# Fitting an antibody to the acidic, greasy surface of AcpK

How do you grip a surface where carboxylates sit right beside oily side chains? Burying the oily parts is rewarding, but a charge buried without a partner is costly. That is the problem posed by this helical site on AcpK, a bacterial acyl carrier protein involved in polyketide biosynthesis.

The target sequence: MKREEILPLIHEAIVEVLPELDGHDFQETDSLDALGANSMDRAEIVMIVLEAMNLEIPLVDTFGPQNLGELARHLADKTAVAR

The starting antibody Fv: VH: EVQLVQSGAEVKKPGESLKISCKGSGYTSKYVLIGWVRQMPGKGLEWMGIIEPEDSLIRYSPSFQGQVTISADKSISTAYLQWSSLKASDTAMYYCARREIKLGALAFWGQGTLVTVSS VL: DIVMTQSPDSLAVSLGERATINCKSSQSLKLRLNGKNRLAWYQQKPGQPPKLLIYWASTRASGVPDRFSGSGSGTDFTLTISSLQAEDVAVYYCQQGRFLPYTFGQGTKVEIK

In silico complex, binder last:
Amino acid sequence: MKREEILPLIHEAIVEVLPELDGHDFQETDSLDALGANSMDRAEIVMIVLEAMNLEIPLVDTFGPQNLGELARHLADKTAVAR
Amino acid sequence: EVQLVQSGAEVKKPGESLKISCKGSGYTSKYVLIGWVRQMPGKGLEWMGIIEPEDSLIRYSPSFQGQVTISADKSISTAYLQWSSLKASDTAMYYCARREIKLGALAFWGQGTLVTVSS
Amino acid sequence: DIVMTQSPDSLAVSLGERATINCKSSQSLKLRLNGKNRLAWYQQKPGQPPKLLIYWASTRASGVPDRFSGSGSGTDFTLTISSLQAEDVAVYYCQQGRFLPYTFGQGTKVEIK
Repeated sequence: MKREEILPLIHEAIVEVLPELDGHDFQETDSLDALGANSMDRAEIVMIVLEAMNLEIPLVDTFGPQNLGELARHLADKTAVAR
Repeated sequence: EVQLVQSGAEVKKPGESLKISCKGSGYTSKYVLIGWVRQMPGKGLEWMGIIEPEDSLIRYSPSFQGQVTISADKSISTAYLQWSSLKASDTAMYYCARREIKLGALAFWGQGTLVTVSS
Repeated sequence: DIVMTQSPDSLAVSLGERATINCKSSQSLKLRLNGKNRLAWYQQKPGQPPKLLIYWASTRASGVPDRFSGSGSGTDFTLTISSLQAEDVAVYYCQQGRFLPYTFGQGTKVEIK
């Protein structure tokens, strides 16, 4: 699954957890913290994205990215595994 | 083979404090989500709150916010439910349960801790 | 809070017959992103902790007999026991897992007629 396909999933998951952001113009440089997500919100957002991608990885393996663009690239790299 | 073992039954008087425990086996230091569920005598299940012990992230049901304290000690894979001053209405069975991320549900349950509060 | 309403509150079913339990949520449990419903069913036998039966509305948990099935989407869900066995005497609960707090239905008691 490519990074460009994952970004819309991330945006939709954010709106599912933080509905006040419906219609927000998300930038790749946005961080979940700056958008108002606490740590539990972030875990829920990422979990929803992983489910939509049918990607079975531990949630801890999704940490590290500092913004939405990095998160999308990180998750895209995880889908490149042949197993 | 996740198992949750809760502390034993308690008989208390109103106004006393209490801390009950939920010890996991097979806990990793990763994304363990432990929820607490109350069942009053003859009644249904009530979701109280959830903790991620690794980061000490806690969310309470509004009905229980300020009524109990959820905590954890990740070094011994144990979650806690605590009252500073018990009421007779706190008489209930209390379950801990592990939420599985992939299932979005409470997949593993402790055996329950019966708390009886009477004068 | 999302209100979960089960019907009926209790039912009696003859051995080998079908039992049907309904669960209605006050808001949609369907994730827009993947179309999956964050709805679970639990069985609680007398004197025992609850046991997960169904997650994502229709997926059976490991070790759950295939006479148990879940269906529905959005706000309306059904648990079906296709051929009731004696060991199925229990209280059944639905629970939504979409929005904190993750509320339960009030429960449905199933008995042998």

Every structure and outcome here is a computed prediction, and none comes from the lab. Numbering runs sequentially along each chain. Binder residues carry a VH or VL label, and all others belong to the target.

At the start, the VH loops cover target S39, M40, M47, L59 and F63. The first VL loop, CDR-L1, lies against I48 and its neighbors, while VL arginines pair with E16 and E44. A script picks the changes, and each mutant is built on, and compared with, the running best.

## 1. VH K102H, VL L33H and VL R38I

Predicted binding goes down with these three changes, and no reliable pose emerges. VL L33 had rested among target L9, E12, A13, I48 and A52, a largely nonpolar patch that may not suit histidine. Isoleucine cannot replace VL R38's salt bridge to E44, while VH K102 only grazed E51. The blame cannot be assigned, and the starting design stays.

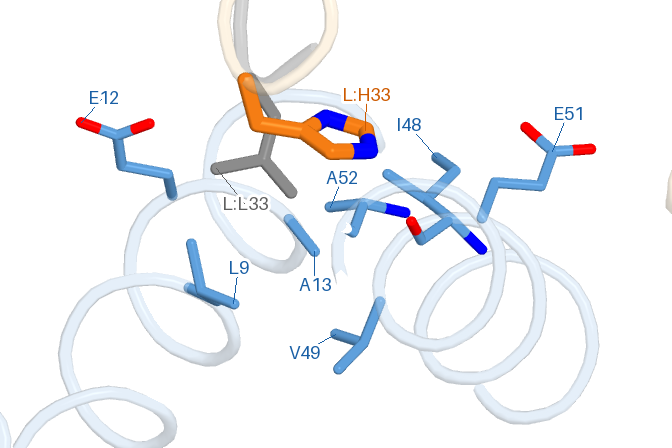
VL L33H laid onto the earlier pose near target L9, A13, I48 and A52, with the old side chain gray, the new one orange and target residues blue. These views use one predicted model apiece and draw its polar contacts as dashes; the description keeps to bonds found in a majority of the models.

## 2. VH R59Y and VH I101V

Introduced together, these changes are about neutral for predicted binding. Tyrosine at VH 59 keeps the contact with target M40 but gives up the salt bridge to D41. The shorter valine at VH 101 reaches M47 but no longer L59. The pose shifts, with VH Y31 trading F63 for E56, I57 and P58, which may offset the losses. Neither change is kept.

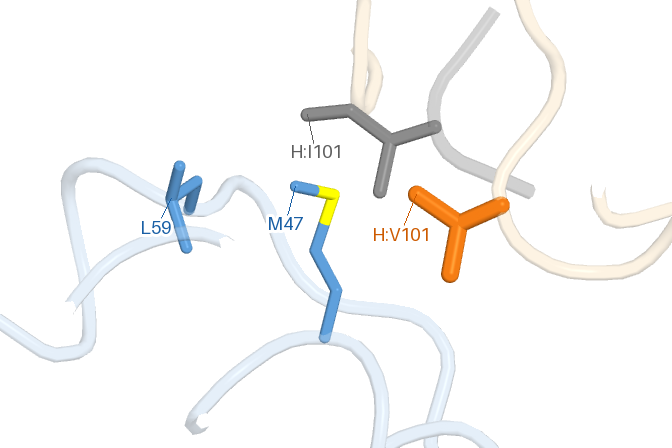
VH I101V beside target M47 and L59.

## 3. VH I101F and VL N34L

With this pair in place, the binder is expected to bind far better. Phenylalanine at VH 101 keeps target M47 and L59 and adds A43 and E44. Where VL N34 only brushed E51, leucine settles against I48, E51 and A52, and nearby VL K36 gains a salt bridge to E51. Both changes plausibly bury more nonpolar helix surface, though their shares cannot be separated. This becomes the running best.

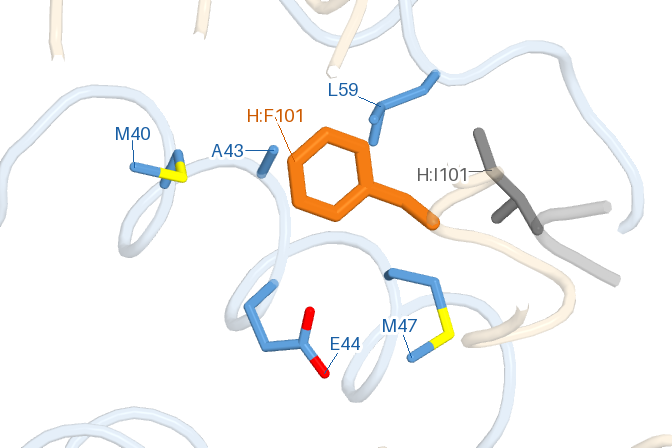
VH I101F with target M40, A43, E44, M47 and L59.

## 4. VL L31K, VL K36Y and VL R98S

This mutant's modelled engagement fades sharply, leaving no dependable pose. The salt bridges from VL K36 to target E51 and from VL R98 to E16 both lose their positive partner. VL L31, which lay against E16 and I48, becomes charged. One added lysine apparently cannot make up for all this, and the mutant is dropped.

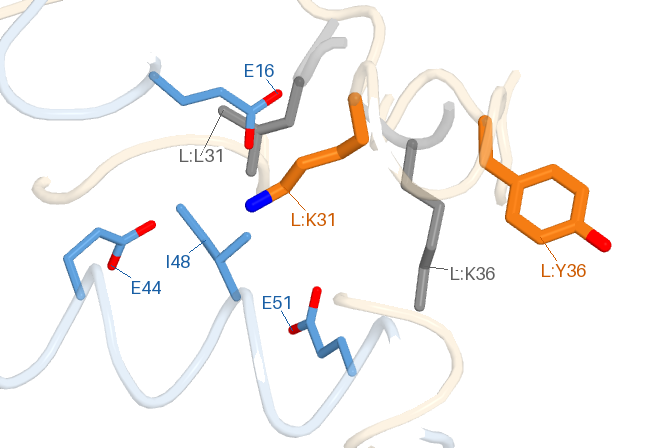
VL L31K and VL K36Y near target E16, E44, I48 and E51.

## 5. VH D55E and VL L31P

This mutant shows greatly reduced binding in the prediction. VH D55 had hydrogen-bonded to target S39, but the longer glutamate merely skims F63. Proline at VL 31 keeps E16 and loses I48. The pose moves, and although new contacts form, VH E52 also lets go of S39 and VH R99 of E44. Those lost polar anchors may explain the fall. Neither change is kept.

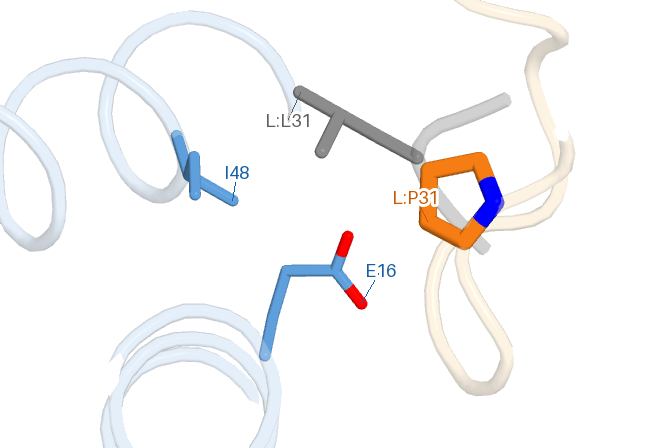
VL L31P beside target E16 and I48.

## 6. VH D55E, VL L34N and VL R38G

Predicted binding drops steeply here, with no trustworthy pose. VL 34 gives back the leucine that covered target I48, E51 and A52, glycine removes VL R38's bridge to E44, and the S39 partner at VH 55 is lengthened again. Any of these could be responsible, and the running best stands.

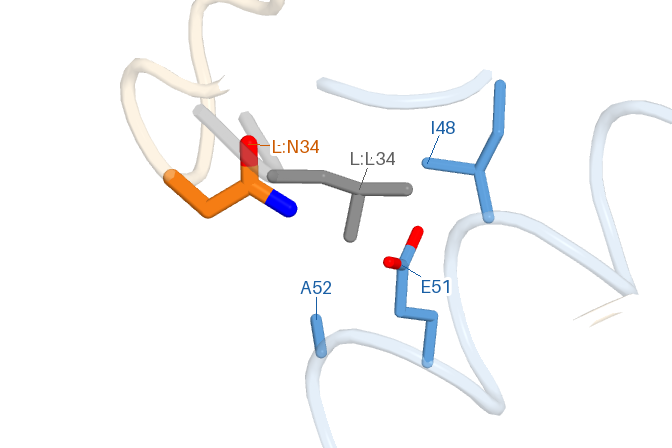
VL L34N near target I48, E51 and A52.

## 7. VH D55L, VH F101I and VL R38K

Together these are a roughly neutral move for computed binding. Leucine at VH 55 swaps the hydrogen bond to target S39 for nonpolar contact with V60 and F63. Isoleucine at VH 101 holds only M47, and lysine at VL 38 preserves the bridge to E44. The pose shifts, bringing VH K30 and VH Y31 onto P58, so new packing may compensate for the lost ring. The mutant is not adopted.

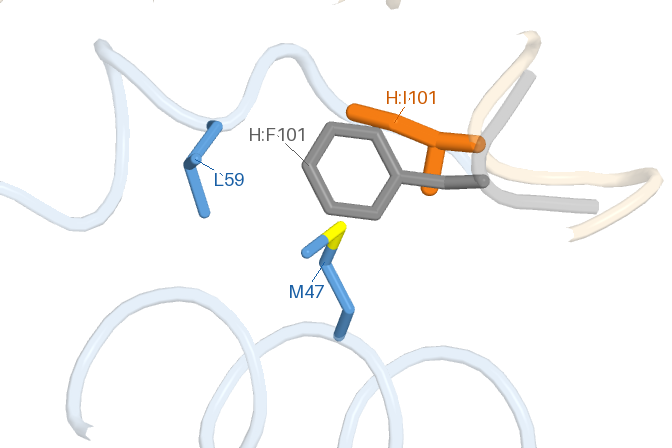
VH F101I with target M47 and L59, the old binder laid onto the new pose.

## 8. VH E52H

With this single change, the binder is predicted to bind better. Like the glutamate, histidine hydrogen-bonds to target S39 and leans on M40, while elsewhere VL L33 slips off I48. The contacts alone do not explain the gain, but removing a negative charge that faces an acidic protein may help. VH H52 joins the running best.

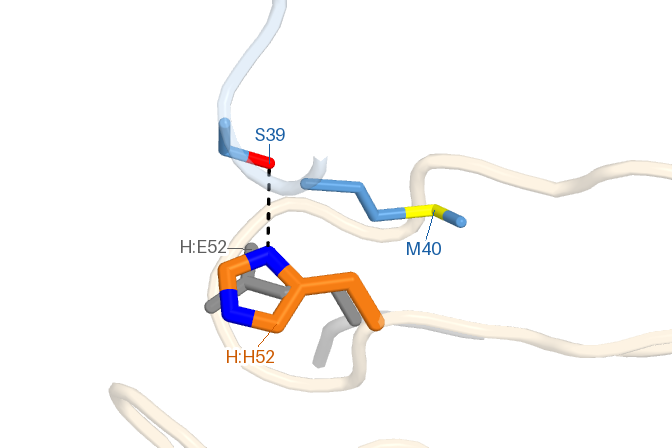
VH E52H beside target S39 and M40.

## 9. VH F101L and VL L33M

Engagement likely weakens in this model. VH F101 had covered target A43, E44 and L59, whereas leucine reaches only A43. Methionine at VL 33 gains L9 and I48, loses A52 and keeps the backbone hydrogen bond to E16. Reduced coverage at VH 101, with no new pose to compensate, is a plausible cause, but the methionine could contribute. Both are discarded.

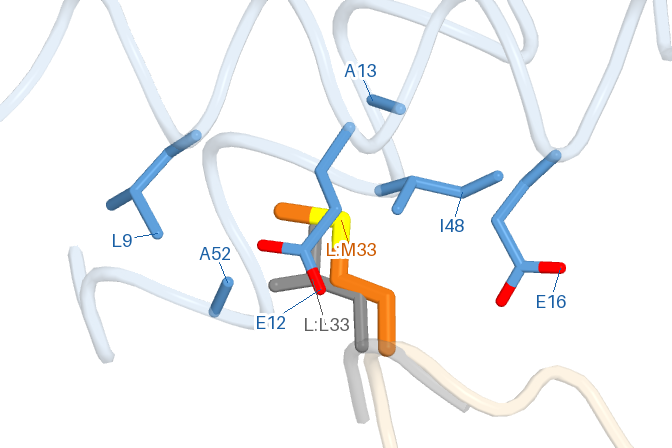
VL L33M among target L9, E12, A13, E16, I48 and A52.

## 10. VH L33Y

This mutant shows reduced predicted binding. Tyrosine keeps the leucine's contact with target M40 and adds a hydrogen bond to the S39 backbone, while VL L33 picks up I48 and VL L100 picks up M40. These gains do not account for the decline. Perhaps the larger, more polar side chain is awkward to bury here. Leucine stays.

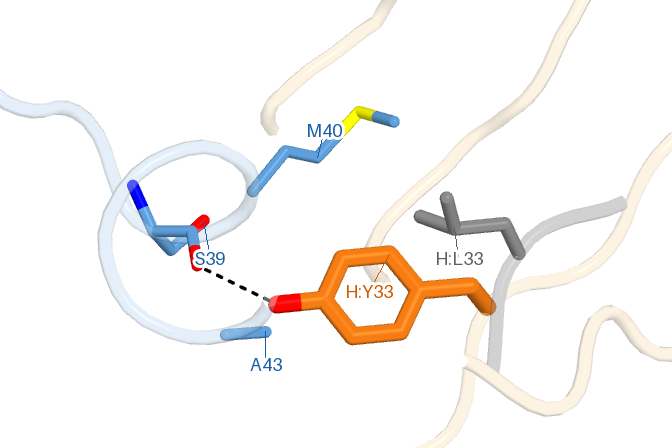
VH L33Y near target S39, M40 and A43.

## 11. VH D55H

Computed binding falls a long way, and the model finds no convincing pose. Only the aspartate that hydrogen-bonded to target S39 has changed, so this position clearly matters. Glutamate here also featured in large declines, while leucine was tolerated with other changes and a shifted pose. The spot may dislike polar side chains larger than aspartate, which is retained.

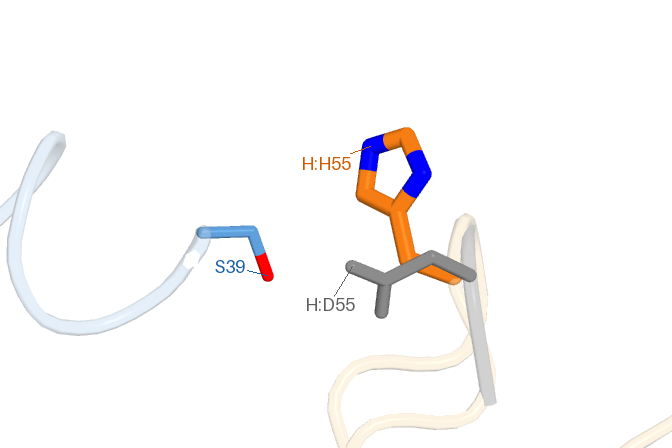
VH D55H laid onto the earlier pose beside target S39.

## 12. VH L33K, VL R32V and VL R38P

This trio is a major setback for predicted binding, and no pose is assigned with confidence. Lysine puts a charge where VH L33 met target M40. Proline removes VL R38's bridge to E44 and may distort the loop, while valine could disturb the backbone hydrogen bond from VL 32 to E16. None is carried forward.

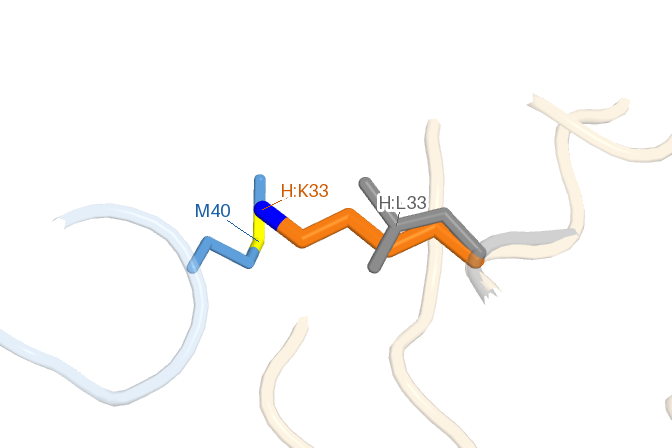
VH L33K laid onto the earlier pose beside target M40.

## 13. VH I58T, VL R38K and VL F99R

With these in place, the binder is expected to bind better. VL F99 had no stable contact, but arginine hydrogen-bonds to the backbone of target E16 and V17 and lies against P19. VL R98 also gains a bond to the E16 backbone. Lysine at VL 38 keeps the E44 bridge, and VH 58 makes no lasting contact either way.

Arginine suits the exposed carbonyls at a helix end, making it the likeliest contributor, though it is not tested alone. All three changes enter the running best.

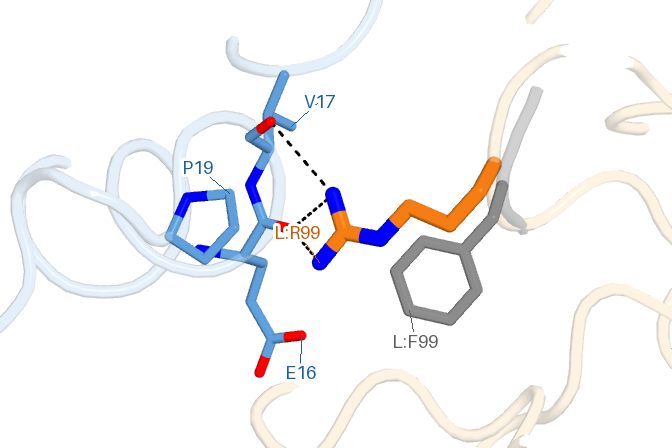
VL F99R with target E16, V17 and P19.

## 14. VH Y31V, VH L57V and VL R32K

Modelled engagement remains about steady. Valine at VH 31 loses the tyrosine's hydrogen bond to target R42 and its contact with A43, but keeps L59 and F63 and adds V60. VH V57 still touches N38 and M40. VL K32 keeps the backbone hydrogen bond to E16, which needs no particular side chain to form. The running best is unchanged.

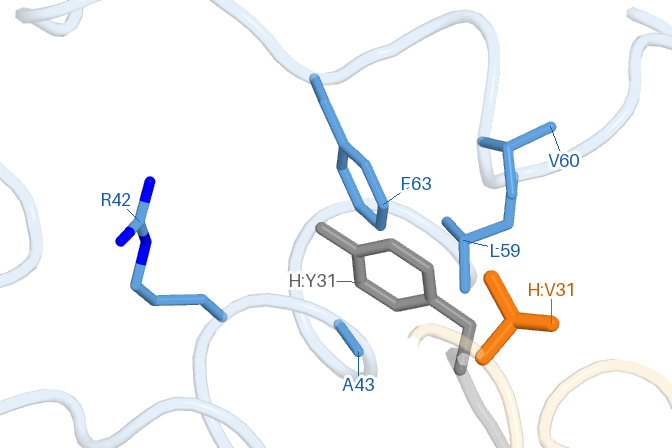
VH Y31V near target R42, A43, L59, V60 and F63.

## 15. VH Y31V

On its own, this change leaves predicted binding about the same. Valine again trades target R42 and A43 for V60 while holding L59 and F63. This suggests that nonpolar coverage matters more here than the tyrosine's hydrogen bond. With nothing gained, tyrosine stays.

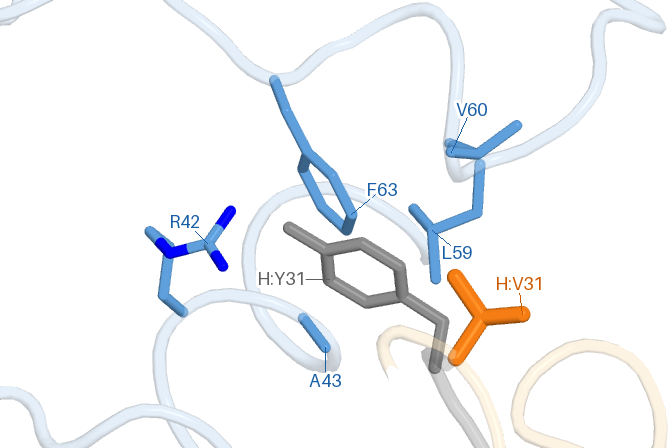
VH Y31V as a lone change, with target R42, A43, L59, V60 and F63.

## What AcpK wants from a binder

The best design overall is mutant 13, which has a confidently modelled interface and is predicted to bind far better than the start. It carries VH E52H, VH I58T, VH I101F, VL N34L, VL R38K and VL F99R.

Its sequence: VH: EVQLVQSGAEVKKPGESLKISCKGSGYTSKYVLIGWVRQMPGKGLEWMGIIHPEDSLTRYSPSFQGQVTISADKSISTAYLQWSSLKASDTAMYYCARREFKLGALAFWGQGTLVTVSS VL: DIVMTQSPDSLAVSLGERATINCKSSQSLKLRLLGKNKLAWYQQKPGQPPKLLIYWASTRASGVPDRFSGSGSGTDFTLTISSLQAEDVAVYYCQQGRRLPYTFGQGTKVEIK

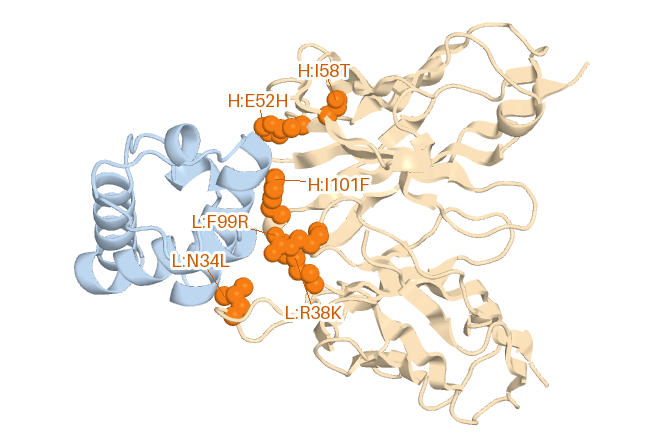
The final complex, with the target pale blue, the binder pale orange and side chains that differ from the start as orange spheres.

The predictions favor broad nonpolar coverage of the helices: phenylalanine at VH 101 over target A43, E44 and L59, and leucines at VL 31, 33 and 34 across the patch around A13, I48 and A52. VH 31 can cover L59 and F63 with either tyrosine or valine.

They also favor positive partners for the glutamates: VL K36 for E51, lysine or arginine at VL 38 for E44, and VL R98 for E16, with VL R99 reaching the neighboring backbone. Around target S39 and M40, they prefer histidine at VH 52, aspartate at VH 55 and leucine at VH 33.

On this evidence, avoid histidine and probably glutamate at VH 55, and tyrosine at VH 33. Be wary of removing the VL salt bridges or making the packing leucines polar, although those warnings come from combined changes.